User: The target is a PaaI family thioesterase from Bacteroidota: MYLMKNIHPIVQKMLADDRMTAWLKAEVLESSPGFCRVEMVAREEMANGFGIVHGSITFALADSAIAFAANAHGRHAVSLNTSIRHLAPVKIGDRLVAEATVTTLKHRIVNVDAIILNQNGDRVADVQATGYRKKEEW

The starting nanobody, numbered sequentially rather than by an antibody scheme, is: QLQLVESGGGLVQAGGSMRLSCAASGTISFYSMGWHRQAPGKQRELVAKIAGDNTDYDDSVKGRFTISRDNTKNTVYLQMNSLKVEDTAVYYCAAGFQLTSKYAYWGQGTQVTVSS

The two are predicted to dock like this:
């Protein structure tokens, strides 16, 4: 039996024109309805003058993973609210993985939890998001 | 795609000790790592897991087995002491996600046989 390892078709469509995720040079590692893992490496231009990566980069990675997890259920989902807690600094060269999972899937509302890990297994951020599920399908 | 390869299994007498190793092709610190076992005629069961600094064990092995990891070598270990015939099984290394308890990547398994 062949095991074809593919990015979920909806996530493939989303990635095709996602300039921000492309700018991060982020790679989707796993995707399915309600789940996504995305990896990136923090680059020099993402950091402040002390070499600490801006929290907006960690947020952007999580936001992509969250969007992919939520939208892979089939209908367009858009952000209503996203909350991030920064738990540890991120440095230039760190490898980051965002893991996002849908915790609630209702007719109009989707809730998603995410975490971000570095290469040492440190949890550098916790993220909680609420999205609105449109009637439009992918 | 994470590849996992177990080693260290074999035949051991009851009361003895054995250490299993699981070599990973990538960074294990991004995963919840676990050892599962499947005895003949039984369902596969979780034996021990490690995620971040947290470890957890099945009651049947608590105090006898120790899971550990070396993130620099991307290797997970299972130290098995005071082995019993009931510990005879194929032992599998697995990697899963930290927000769920599901394991996505599995090794091929290594046989542990405990003789009386």

Model: Every structure and binding outcome here is a computed prediction, not a measurement.

User: Does Y105W make the binder's association with the target less stable?

Model: Yes, the predicted association is less stable. Tyr105, in the binder's CDR3, rests against the target's Glu30 and hydrogen-bonds to it. With tryptophan, no reliable binding pose emerges, perhaps because the larger ring lacks tyrosine's hydroxyl. The starting design remains the baseline.

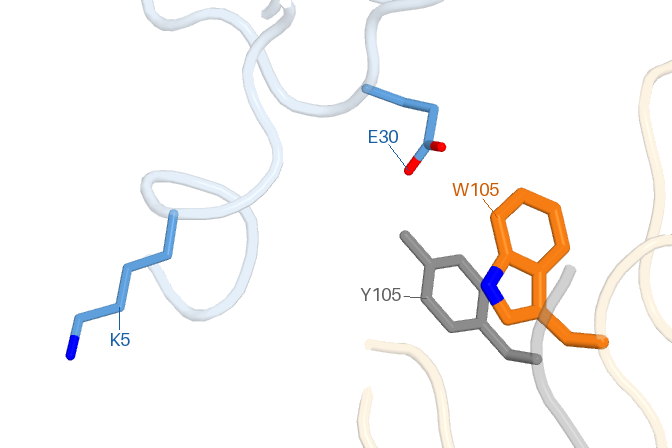
Y105W near target Lys5 and Glu30, with the old side chain gray, the new one orange and target residues blue. These views use one predicted model apiece and draw its polar contacts as dashes; the description keeps to bonds found in a majority of the models.

User: Does the Q98F mutant gain or lose affinity compared with the baseline?

Model: It gains predicted affinity and becomes the baseline. In CDR3, Gln98 touches target Leu117 and makes a backbone hydrogen bond to target Glu99. Phe98 keeps both and also reaches target Ile115, although binder Tyr31 eases away from target Arg37. The aromatic ring probably suits the hydrophobic Ile115 and Leu117 better than a polar amide does.

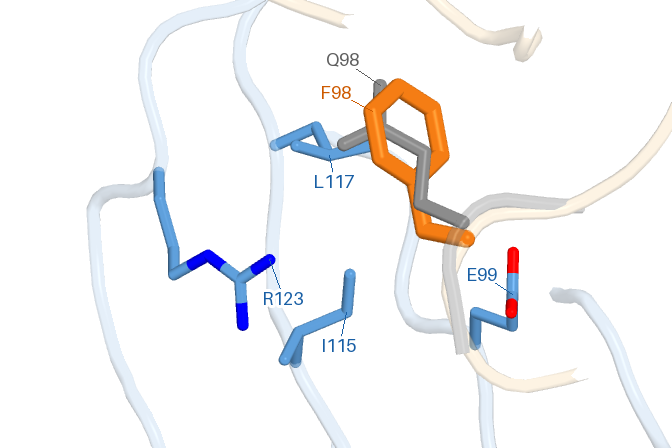
Q98F with target Glu99, Ile115, Leu117 and Arg123.

User: What's the binding verdict on F98R?

Model: Unfavorable: weaker predicted binding, so Phe98 stays. Arg98 keeps the same partners and adds a hydrogen bond to the backbone of target Gly121, while binder Tyr31 returns to target Arg37. These additions apparently do not repay the cost of replacing a ring with a charged side chain on a hydrophobic patch.

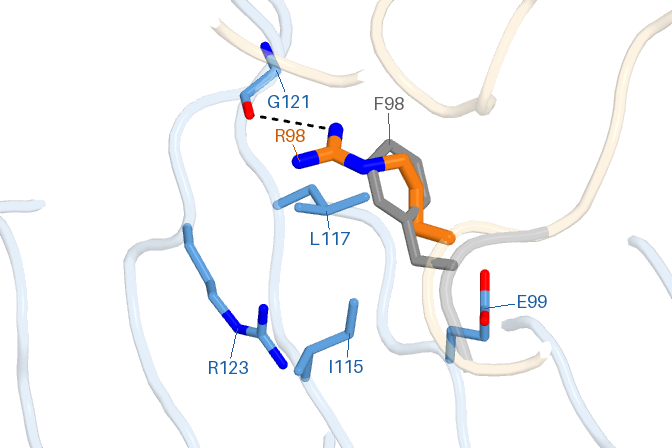
F98R with target Glu99, Ile115, Leu117 and Gly121.

User: Can you tell me if S29R with Y105N makes this a weaker binder?

Model: Yes, a far weaker one in the prediction, and neither edit is kept. Ser29 in CDR1 hydrogen-bonds to the backbone of target Gln119 and touches Asn120, while binder Tyr105 bonds to target Glu30. The mutant cannot be placed with confidence. Arginine may crowd the target loop and asparagine may fall short of Glu30, but their effects cannot be separated.

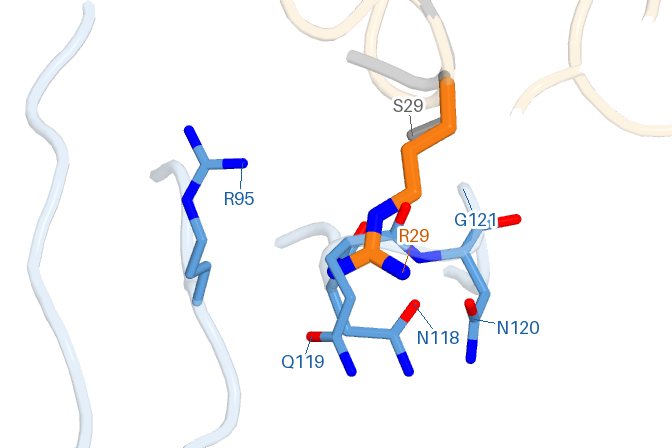
S29R laid onto the earlier design's pose, near target Arg95, Gln119 and Asn120.

User: Does F98S weaken binding?

Model: Yes, modelled binding is much weaker, with no dependable pose. Serine is small and polar, so it probably cannot cover target Ile115 and Leu117 as the binder's Phe98 does. The baseline stands.

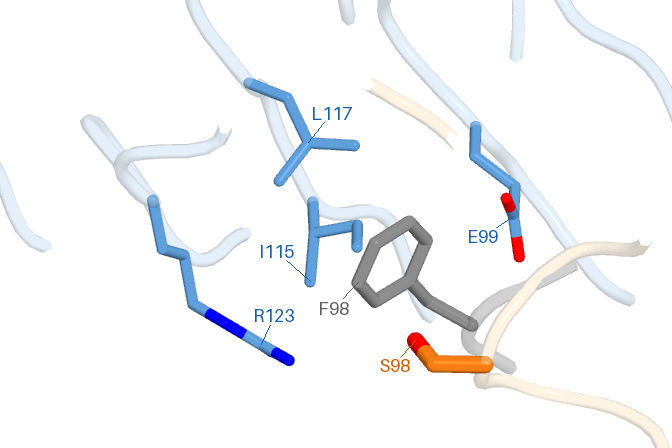
F98S laid onto the earlier design's pose, near target Glu99, Ile115 and Leu117.

User: Does Y31S make the association less stable?

Model: Yes, it is predicted to be far less stable, so Tyr31 stays. This CDR1 residue only grazes target Glu30 and Arg37, yet the serine mutant has no convincing pose. Such light contacts do not explain so large a loss.

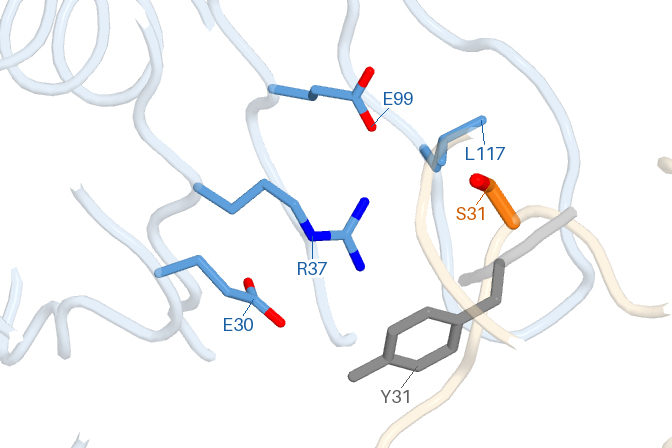
Y31S overlaid on the earlier design's pose, near target Glu30 and Arg37.

User: Does Y31W gain or lose affinity?

Model: It loses a great deal of predicted affinity and is dropped. Trp31 brushes target Arg37, where tyrosine brushes both Arg37 and Glu30. The contacts again say little, but being large and aromatic is apparently not enough here.

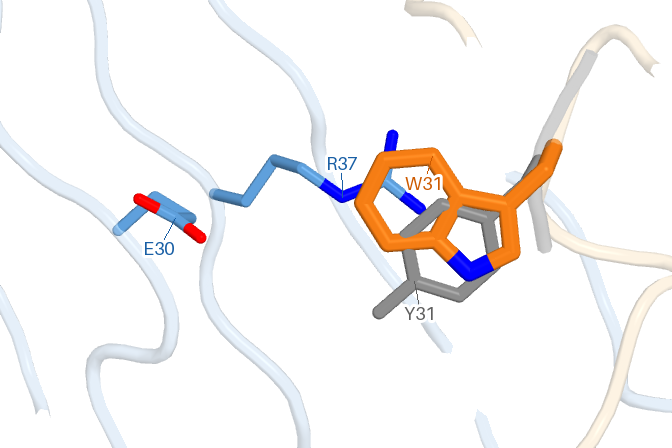
Y31W with target Glu30 and Arg37.

User: What's the verdict on L99K?

Model: Unfavorable: much weaker computed binding. The binder's Leu99, in CDR3, makes a backbone hydrogen bond to the target's Glu99 and nestles against that residue, Thr101, Asp113, Ala114 and Ile115. The lysine mutant has no trustworthy pose. Despite the nearby acids, this site seems to favor compact hydrophobic packing over a positive charge. Leu99 stays.

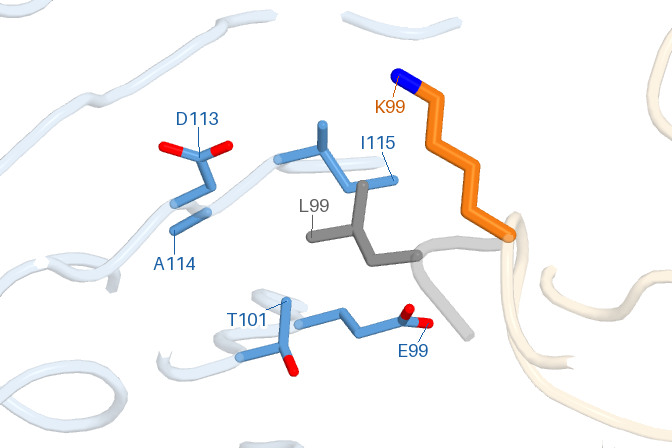
L99K laid onto the earlier design's pose, among target Glu99, Thr101, Asp113, Ala114 and Ile115.

User: I wonder whether F98R together with L99V makes a weaker binder.

Model: Yes, it is expected to be far weaker, and both edits are discarded. The baseline's Phe98 and Leu99 both lie against target Ile115 and bond through their backbones to target Glu99, whereas the mutant's placement is uncertain. F98R alone costs less, which suggests that the shorter valine adds to the damage.

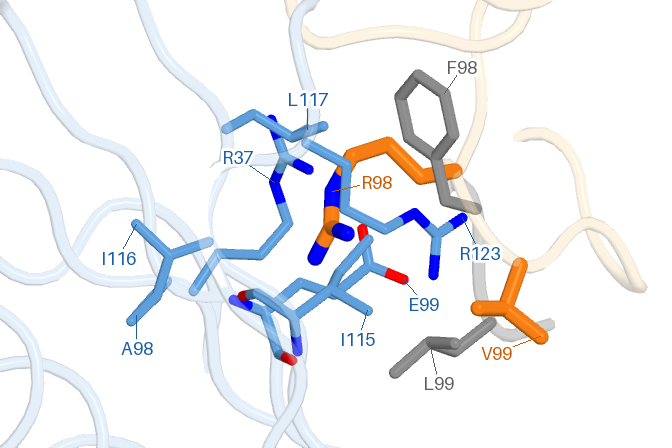
F98R and L99V overlaid on the earlier design's pose, near target Glu99, Ile115 and Leu117.

User: Does L99I with T100I weaken binding?

Model: Yes, predicted binding falls sharply, so the baseline holds. Binder Leu99 sits on the target's strands and Thr100 touches target Phe35, but no reliable pose emerges with two isoleucines. Branching next to the backbone may fit position 99 poorly, though either edit could be responsible.

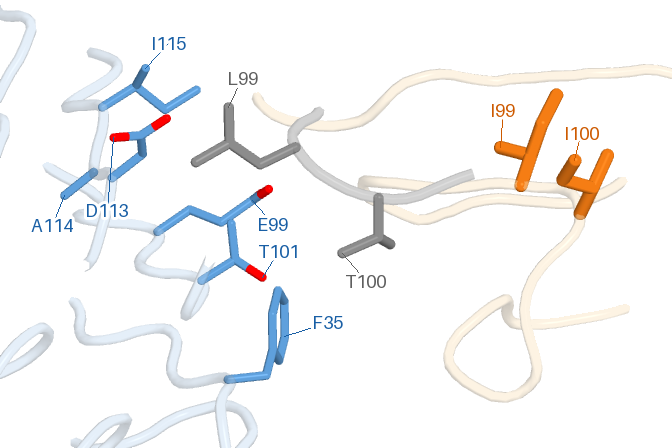
L99I and T100I laid onto the earlier design's pose, near target Phe35, Glu99 and Ile115.

User: Does T100F make the association less stable?

Model: Yes, the modelled association is less stable, and Thr100 stays. Phe100 meets target Phe35 just as threonine does, so the extra bulk finds no new partner. The contacts do not show why it does worse.

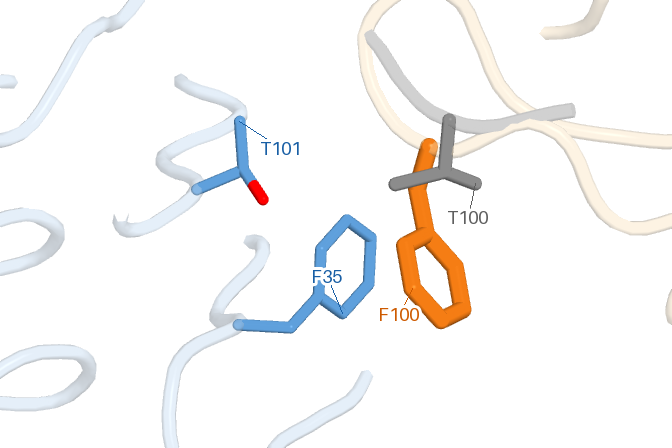
T100F with target Phe35 and Thr101.

User: Does Y31T gain or lose affinity against the baseline?

Model: It loses predicted affinity heavily and is set aside. Binder Tyr31 skims target Glu30 and Arg37, while the threonine mutant cannot be placed reliably. With serine and tryptophan also faring badly, tyrosine's particular shape and hydroxyl may matter, possibly in supporting the loop.

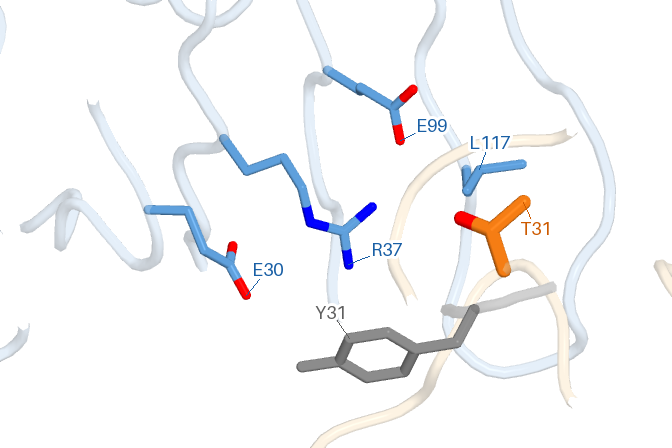
Y31T overlaid on the earlier design's pose, near target Glu30 and Arg37.

User: What's the binding verdict on S29G?

Model: Favorable: stronger predicted binding, so Gly29 joins Phe98 in the baseline. Serine's hydrogen bond to the backbone of target Gln119 goes, and glycine only lightly touches the loop from Asn118 to Gly121. Elsewhere, binder Thr27 now meets Gln119, and framework Arg69 hydrogen-bonds to the backbone of target Asn120. Removing the side chain may let the binder settle closer, although binder Asp53 in CDR2 also approaches the like-charged target Asp122.

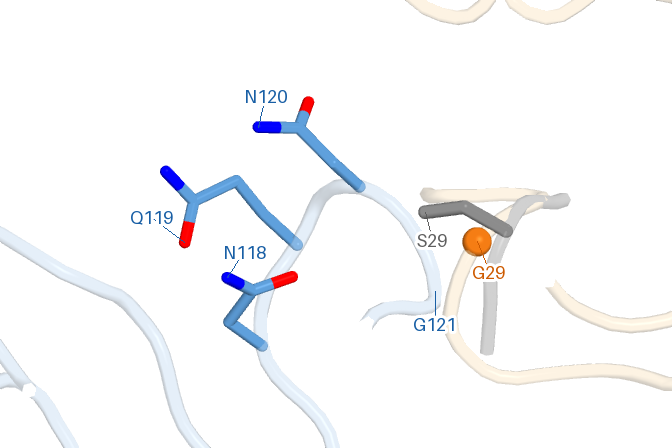
S29G with target Asn118, Gln119, Asn120 and Gly121.

User: Can you tell me if I28V with S32I makes a weaker binder?

Model: Not weaker; it is predicted to be stronger, in fact, and both edits enter the baseline. Neither CDR1 position has a steady target contact before or after. However, binder Tyr31 now hydrogen-bonds to target Glu30 and leans on Arg37, and framework Asn71 shifts its hydrogen bond from the backbone of target Asn120 to its side chain. The effect is probably indirect, through loop shape, and neither edit can take sole credit.

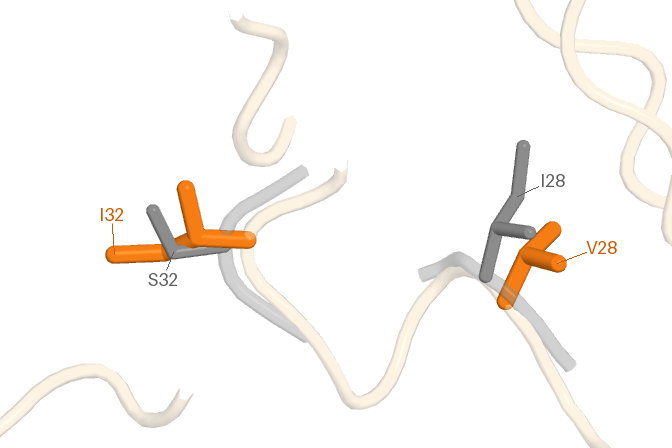
I28V and S32I, with no target residue close enough to be drawn.

User: Does F98G with L99P weaken binding?

Model: Yes, computed binding is far weaker, with no credible pose, and the pair is dropped. Glycine removes the ring that covers target Ile115 and Leu117. Proline restricts the backbone and lacks an amide hydrogen, so it may disrupt the hydrogen bonding to target Glu99. Either or both could matter.

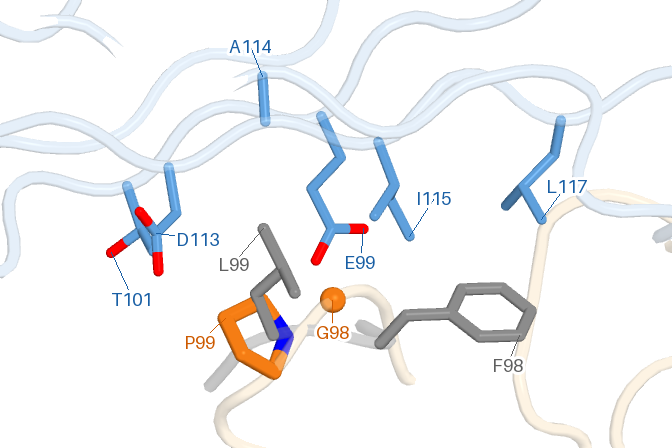
F98G and L99P laid onto the earlier design's pose, near target Glu99, Ile115 and Leu117.

User: Does G29Y with F30D make the association less stable?

Model: Yes, far less stable in the prediction, so neither is kept. In the current baseline, Gly29 shares a backbone-to-backbone hydrogen bond with target Gly121. Binder Phe30 bonds through its backbone to target Arg37 and lies among Glu39, Arg95, Leu96, Val97, Asn118 and Gln119. The mutant's pose is unresolved. Tyrosine may crowd the loop, and aspartate would replace broad packing with a charge near Glu39, but neither edit is tested alone.

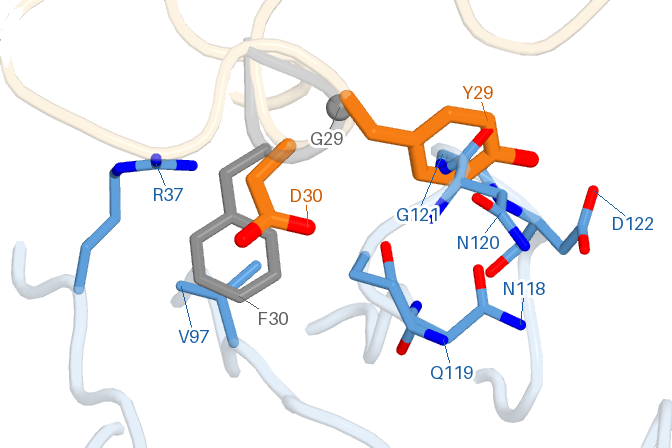
G29Y and F30D overlaid on the earlier design's pose, near target Arg37, Val97, Gln119 and Gly121.

User: Does F98Y gain or lose affinity?

Model: Neither; predicted affinity is about the same, and Phe98 stays. Tyr98 keeps the backbone hydrogen bond to target Glu99 and covers Ile115 and Leu117. The ring appears to do the work, with the hydroxyl merely tolerated.

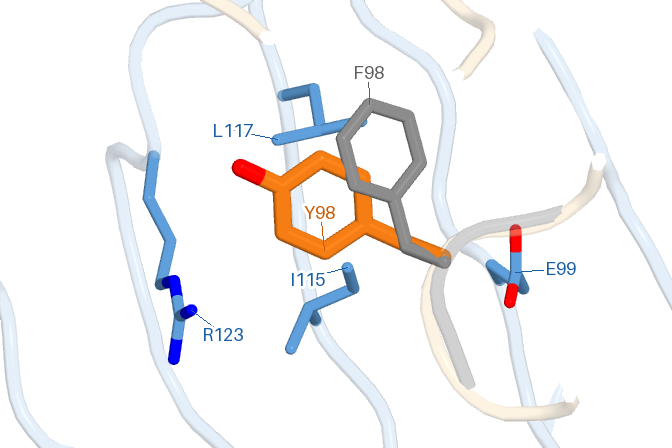
F98Y with target Glu99, Ile115, Leu117 and Arg123.

User: Which design is best overall?

Model: The one carrying I28V, S29G, S32I and Q98F is predicted to bind far better than the start, with a confidently modelled interface: QLQLVESGGGLVQAGGSMRLSCAASGTVGFYIMGWHRQAPGKQRELVAKIAGDNTDYDDSVKGRFTISRDNTKNTVYLQMNSLKVEDTAVYYCAAGFFLTSKYAYWGQGTQVTVSS

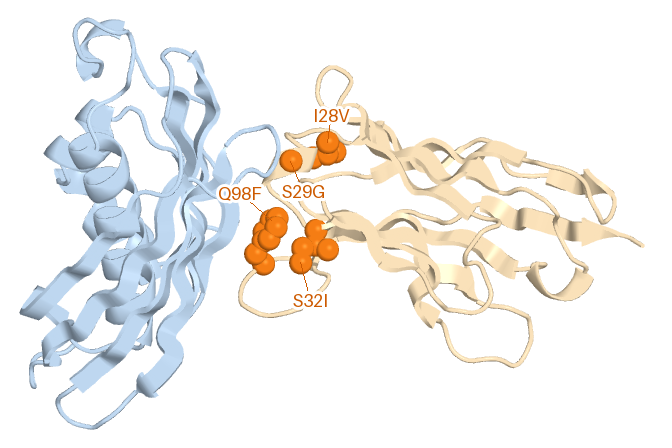
The final complex, with the target pale blue, the binder pale orange and side chains that differ from the start as orange spheres.

User: What does this target want from a binder?

Model: The predictions favor hydrophobic side chains laid across the target's strands and secured by backbone hydrogen bonds. In CDR3, that means phenylalanine or tyrosine at 98 over target Ile115 and Leu117, and leucine at 99, with both backbones bonding to target Glu99. Binder Phe97, never varied, covers target Glu30, Phe35 and Arg37, while Thr100 is preferred to phenylalanine beside Phe35.

In CDR1, Phe30 packs broadly, Thr27 bonds to target Arg95, and glycine is favored at 29, against the target loop around Asn120. Val28 and Ile32 seem to help indirectly as a pair. Tyrosines at binder positions 31 and 105 both hydrogen-bond to target Glu30.

The predictions disfavor serine or arginine at 98, lysine at 99, and every replacement tried for either tyrosine. Bulk at 29, aspartate at 30, and valine, isoleucine or proline at 99 also look risky, though that evidence comes only from paired edits.